# Changing a minibinder against a plasmid stabilization system protein

The target is a plasmid stabilization system protein from Verrucomicrobiota.

Target sequence: MKRPAIFHPEAEEEFLAAVAYYAERSPSAAERFDAEIRRLVAQIETMPRRHGPWRHGTRRARARRFPFIVIFVERPTALRIMAVAHIKQHPDYWQERLA

Starting binder: MSLKKEFKRAMKRAAKKDERLYEAYERALKKSEKKPDVYWAVLKIIIRRLAEIDLPPEEKKQLKKLVKKFKKYYGKFSRKSLLKRFKKKR

A model of the two together, with the target as the first chain:
Amino acid sequence: MKRPAIFHPEAEEEFLAAVAYYAERSPSAAERFDAEIRRLVAQIETMPRRHGPWRHGTRRARARRFPFIVIFVERPTALRIMAVAHIKQHPDYWQERLA
Amino acid sequence: MSLKKEFKRAMKRAAKKDERLYEAYERALKKSEKKPDVYWAVLKIIIRRLAEIDLPPEEKKQLKKLVKKFKKYYGKFSRKSLLKRFKKKR
Repeated sequence: MKRPAIFHPEAEEEFLAAVAYYAERSPSAAERFDAEIRRLVAQIETMPRRHGPWRHGTRRARARRFPFIVIFVERPTALRIMAVAHIKQHPDYWQERLA
Repeated sequence: MSLKKEFKRAMKRAAKKDERLYEAYERALKKSEKKPDVYWAVLKIIIRRLAEIDLPPEEKKQLKKLVKKFKKYYGKFSRKSLLKRFKKKR
């Protein structure tokens, strides 16, 4: 049985902020961003170890056509989504969420 | 009761285990509430996130009814608004 992906609250806030940002430019862009993040989350749930290692024991999944990565960590009962991070942000800005 | 208030009630019930999540959803919707096509796009995405919560069947049914009402109301605005905006820019 595959483990569910569970968003850290701050990762959810980042996702929603990005959705709102793209929706202001174009409602269809927001829908495409949502679809891409959902695609990545499904891949994470199915094949988490196909995504390359990242910092502090996490892995990253890169969004297509959007400058975002999804940072996650494997836990016994869940795949924890630690960040929905813009690629220009500092690579470690989210690390406090691991504590 | 307005359609927005109906959704806020449903959202509050669905997110009662995670009040921070409810506040994040409300913030995103409030930022876009004056632009119907933007609001509808954000709303659809939030509803998909809420549907991933393990809701009782009755609450899922109620949420689906609200989505239909929102699509009826906001769907007509988003298509018409986009066409109007493109005509003015050209």

All structures here are computer models, so every effect on binding is a prediction rather than a measurement.

Step 1. What happens when Y25E replaces an aromatic ring with an acid in the binder's second helix? Result: The change is predicted to be harmless, and the starting design remains the running best. Like tyrosine, glutamate rests against target L16. It also touches target E12, bringing two negative charges together. Elsewhere, binder R27 takes over from binder R20 in a salt bridge to target E13, and gains and losses may cancel.

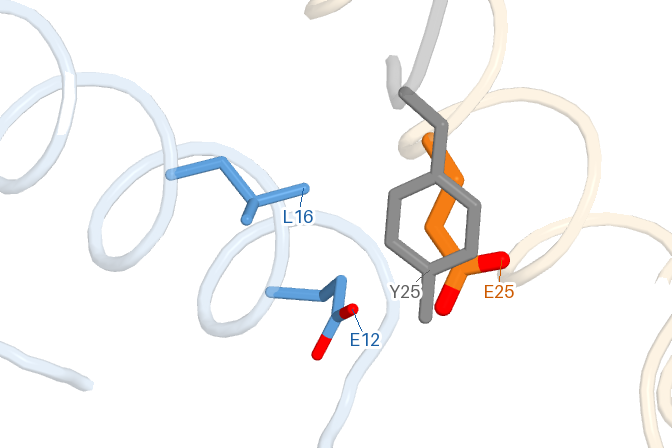
Y25E beside target E12 and L16, with the old side chain gray, the new one orange and the target's residues blue. Only one of the repeated predictions is pictured each time, with dashes for its possible hydrogen bonds; the text counts only contacts that most of the models share.

Step 2. How does S32Y, a much larger side chain further along that helix, fare? Result: It scores above the starting design and becomes the running best. Serine had no lasting contact, whereas tyrosine lies against target A20, whose small side chain plausibly leaves room for a ring. The pose also shifts: binder Y25 meets target E12, binder A28 meets target L16, and binder R27 replaces R20 as the partner of target E13, while contacts with target P27 disappear. The gain may reflect this whole rearrangement.

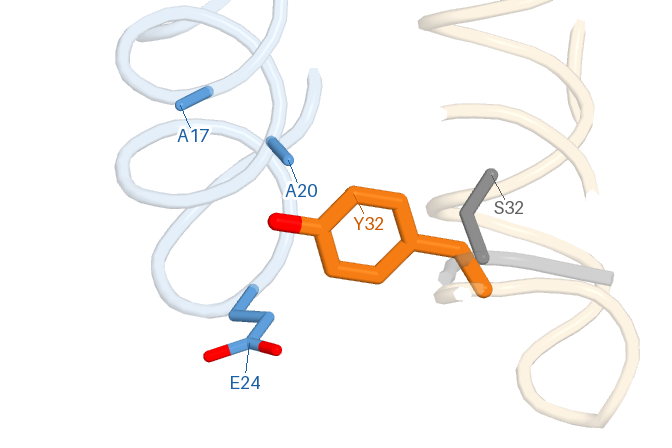
S32Y near target A17, A20 and E24, with the old binder superimposed on the new pose.

Step 3. What does A24V do in the binder's second helix? Result: It is expected to help, and it joins S32Y in the running best. Alanine touched only target E13, but valine reaches target P9 and E12 too. Its extra methyl groups probably fill space against the proline ring and the glutamates' carbon stems, outweighing the lost contact between binder A28 and target L16.

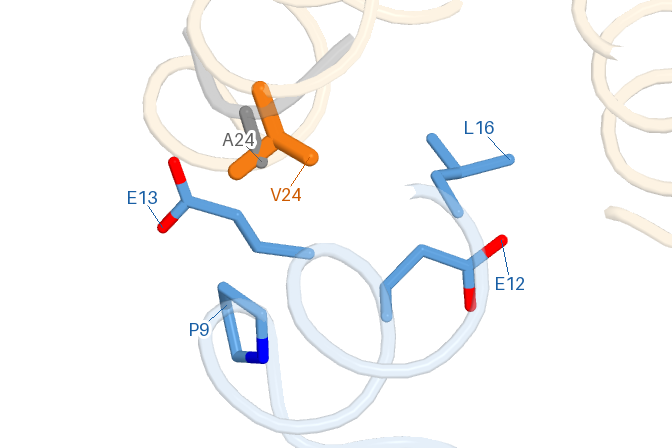
A24V with target P9, E12, E13 and L16.

Step 4. What follows when V38Y puts a ring in the binder's third helix? Result: The design is far inferior by the score, so valine stays. Valine nestled against target A20, A23 and E24. Tyrosine adds a hydrogen bond to target E24 but leaves A23, and binder K35 loses its salt bridge to E24. The ring may be too bulky for this close approach.

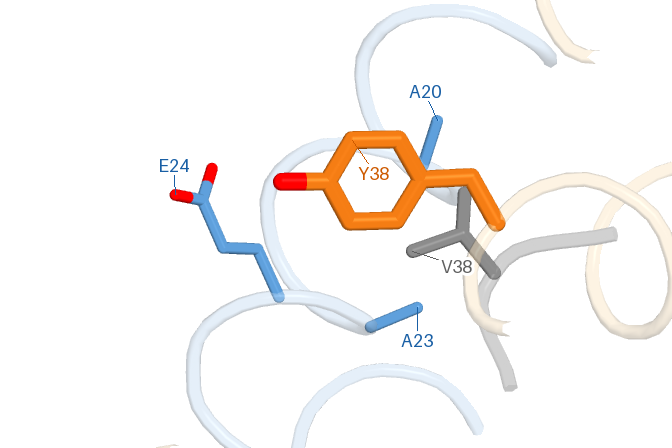
V38Y with target A20, A23 and E24.

Step 5. Does A28I, in the binder's second helix, make a difference? Result: It scores level with the running best and is not kept. Alanine only grazed target L16, while isoleucine settles against both L16 and A17. The added nonpolar contact brings no evident gain.

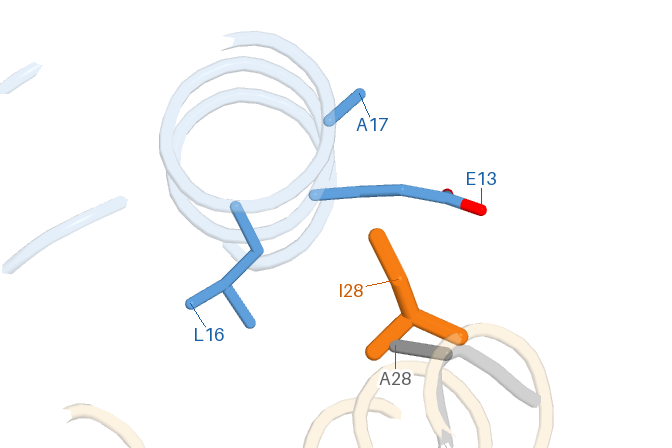
A28I with target E13, L16 and A17.

Step 6. What about the same substitution in the binder's third helix, A41I? Result: It is predicted to be harmless, but alanine is retained. Faint contacts with target V19, A23 and A30 give way to firmer ones with target A23 and P27. There seems to be room here, but little reward for filling it.

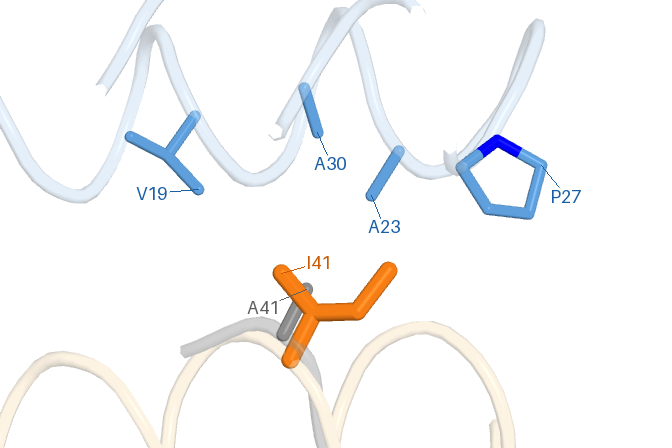
A41I with target V19, A23, P27 and A30.

Step 7. How does the longer, more flexible side chain of V42M do in the binder's third helix? Result: The change is expected to hurt and is dropped. Valine touched target A20, and methionine extends to target L16 and V19 as well. However, binder I45 loses its contact with L16, suggesting that methionine crowds out a well-placed neighbor.

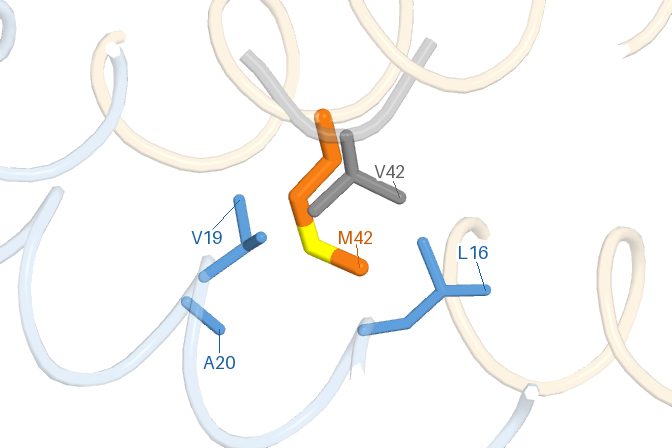
V42M with target L16, V19 and A20.

Step 8. What happens when Y25L puts leucine in the binder's second helix? Result: It scores far below the running best, which keeps tyrosine. By now, binder Y25 hydrogen-bonds to target E12 and lies against both E12 and L16. Leucine cannot form that bond and only brushes the two residues, which probably explains the drop. Glutamate, tolerated in step 1, still reached both, though it was tested before the pose shifted.

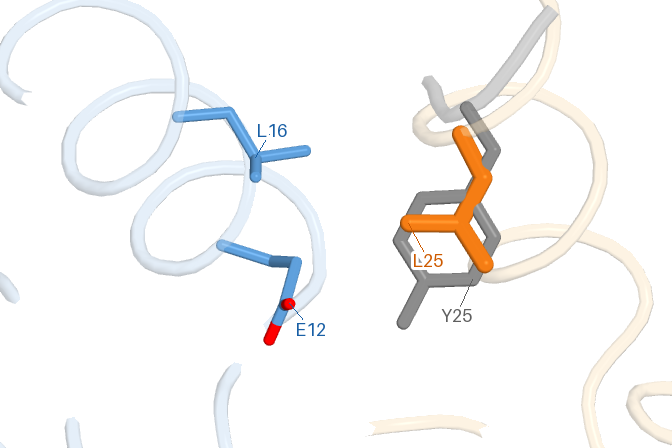
Y25L with target E12 and L16.

Step 9. Does K44R, exchanging one positive side chain for another in the binder's third helix, matter? Result: No real change is predicted, and lysine stays. Lysine has only a slight contact with target E31, and arginine merely skims target E31 and D34. The charges are complementary, but neither side chain engages closely.

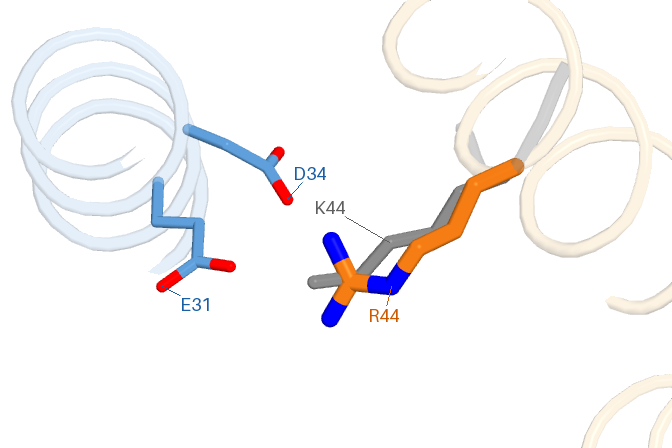
K44R with target E31 and D34.

Step 10. What is the effect of K35H, in a binder loop? Result: The score is essentially unchanged, and so is the running best. Lysine formed a salt bridge with target E24, while the shorter, mostly neutral histidine holds no lasting contact. That bridge appears dispensable, so its loss alone is unlikely to explain step 4.

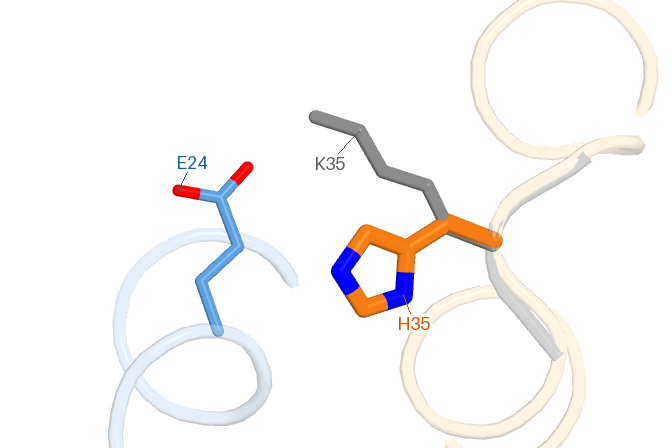
K35H with target E24.

Step 11. Can I46L, which only moves a branch on a side chain in the binder's third helix, affect the design? Result: The change is predicted to be harmful and is discarded. Isoleucine leaned on target L16, but leucine loses steady contact with the target, and binder R49 leaves target F7. Side-chain shape may matter here, although these losses need not be the cause.

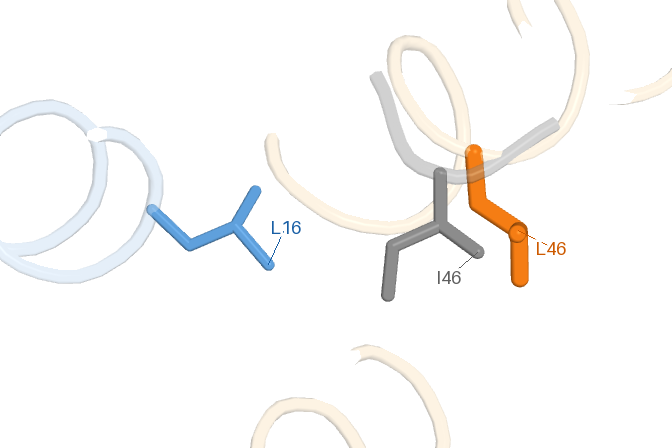
I46L with target L16.

Step 12. What if K44M removes the charge at binder position 44? Result: The design is neither superior nor inferior by the score, and lysine is kept. The slight contact with target E31 vanishes, and methionine finds no replacement. Together with step 9, this suggests that the position contributes little.

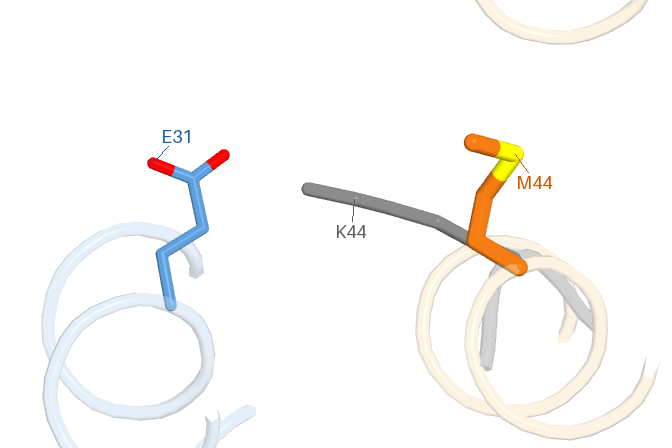
K44M with target E31.

Step 13. How does L21K, adding a charge to the binder's second helix, turn out? Result: It ties with the running best and is not adopted. Leucine rested against target E12, whereas lysine hydrogen-bonds to the backbone of target F7. Binder R49 gains contact with target F15, but binder Y25 loses its hydrogen bond to target E12. These exchanges may balance.

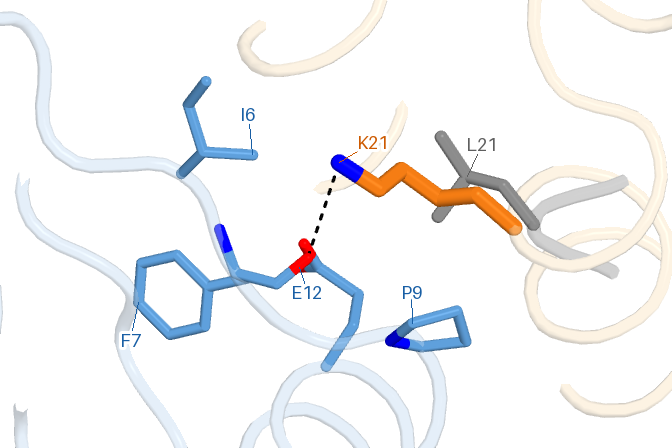
L21K with target I6, F7, P9 and E12.

Step 14. What does R49I, trading charge for a branched hydrocarbon in the binder's third helix, do? Result: It is inferior by the score, and arginine remains. Arginine lay against target F7 and E12 and formed a salt bridge with E12. Isoleucine touches target F15 instead, and binder I45 slips off target L16. The new nonpolar contact apparently cannot replace arginine's reach and charge.

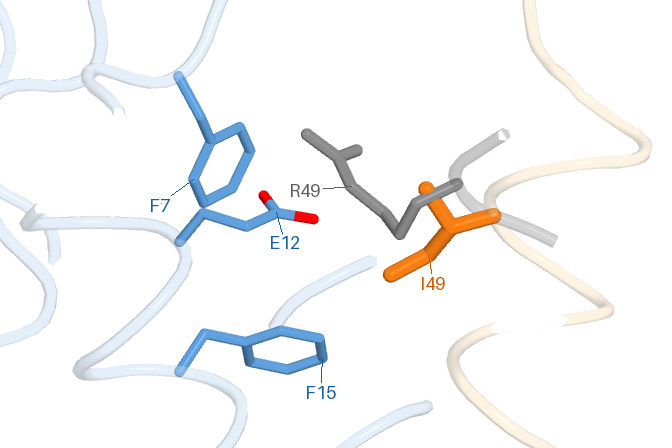
R49I with target F7, E12 and F15.

Step 15. How does a small polar residue fare at binder position 25, with Y25N? Result: It scores below the running best and is set aside. Asparagine can donate hydrogen bonds, yet it loses tyrosine's bond to target E12 and makes only glancing contact with target E12 and L16. Like leucine, it seems too short.

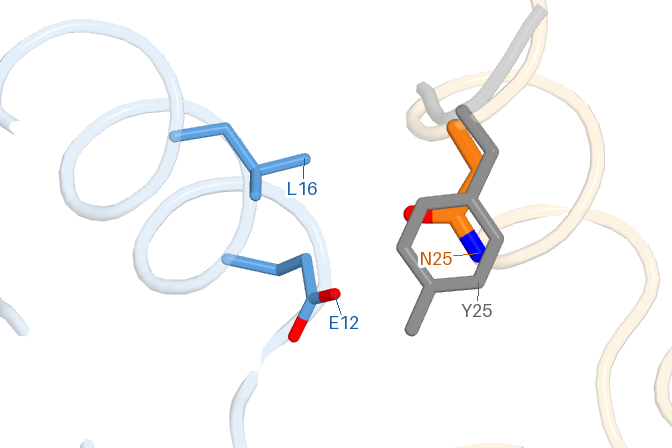
Y25N with target E12 and L16.

Step 16. Does R20Q, which removes a charge from the binder's second helix, alter anything? Result: It is predicted to be harmless, though it is not carried forward. Both side chains lie against target P9. Binder R20 gave up its salt bridge in step 2, so its charge probably has little left to do.

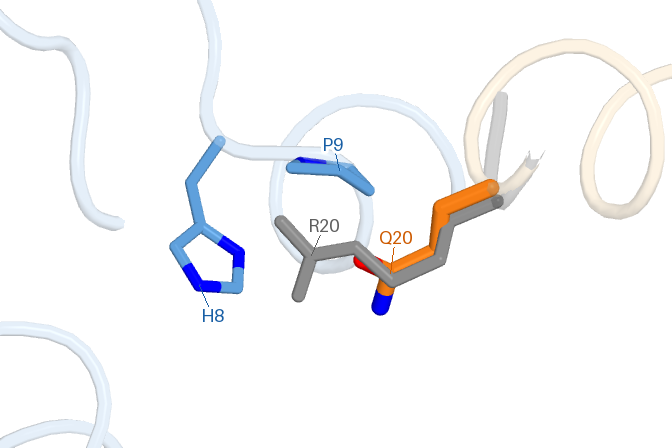
R20Q with target H8 and P9.

Step 17. What about a long, uncharged side chain at binder position 49, with R49M? Result: This is expected to hurt, so arginine stays. Methionine touches target E12 and F15 but gives up target F7 and the salt bridge, while binder V24 loses contact with target E12. Both replacements for arginine lack its positive charge, which points to that charge being useful.

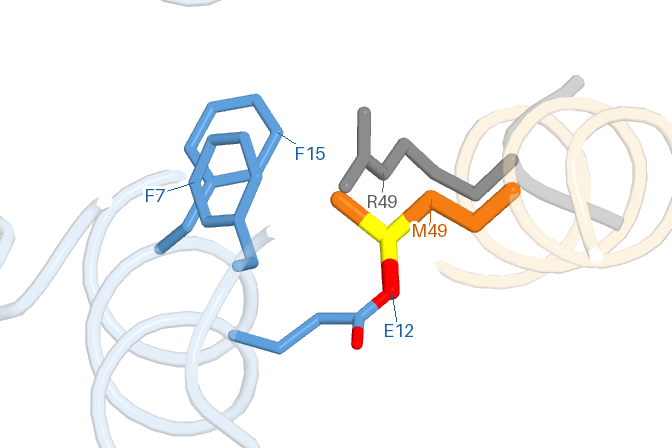
R49M with target F7, E12 and F15.

Step 18. What happens with A15L, a larger nonpolar residue in the binder's first helix? Result: It is far superior by the score and becomes the running best. Neither alanine nor leucine makes steady contact with the target. Binder I46 even loses target L16, and binder R49 loses target F7, the same losses seen in step 11. The contacts do not explain the gain; better packing within the binder is one possibility.

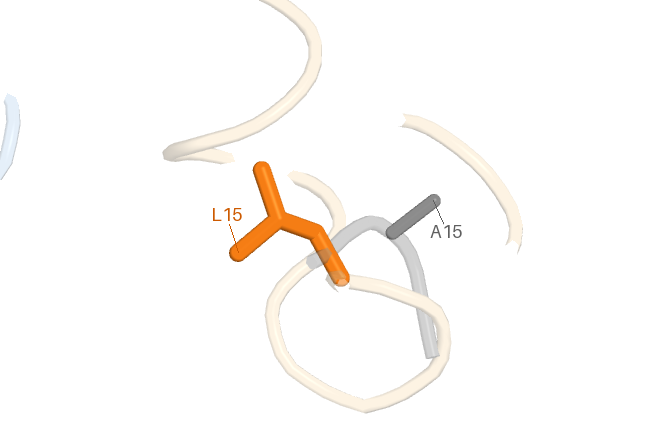
A15L, with no target residue near enough to be drawn.

The best design overall carries A15L, A24V and S32Y. It scores far above the starting design, and its interface is predicted with confidence.

Final binder: MSLKKEFKRAMKRALKKDERLYEVYERALKKYEKKPDVYWAVLKIIIRRLAEIDLPPEEKKQLKKLVKKFKKYYGKFSRKSLLKRFKKKR

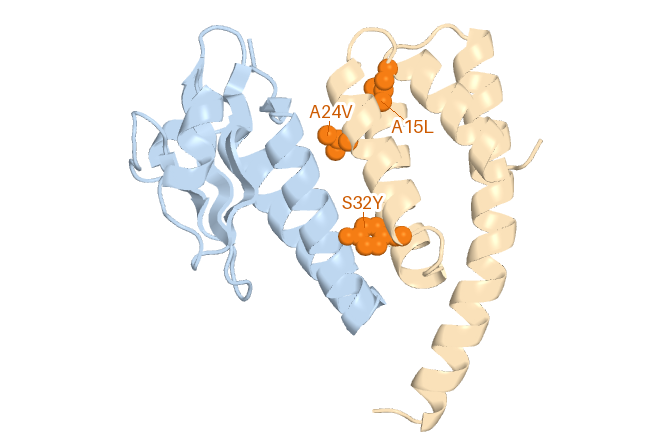
The final complex, with the target pale blue, the binder pale orange and the side chains that differ from the start as orange spheres.

The predictions favor a binder that covers the target's helical face from P9 to E24 with closely fitted side chains. Around target E12 and L16, they favor tyrosine at binder position 25, for its reach and hydrogen bond, and arginine at 49, for its salt bridge to E12. Valine at binder position 24 suits the patch by target P9. Around target A20, they favor tyrosine at binder position 32 and compact valines at 38 and 42. Away from the interface, they prefer leucine to alanine at binder position 15.

In the final model, binder I45 covers target F15, L16 and V19, while binder R27 and R48 pair with target E13 and D34, though none of these binder positions was varied. Binder positions 20, 21, 28, 35, 41 and 44 tolerate the substitutions tried. The predictions argue against leucine or asparagine at binder position 25, added bulk at 38 or 42, leucine at 46, and nonpolar replacements at 49.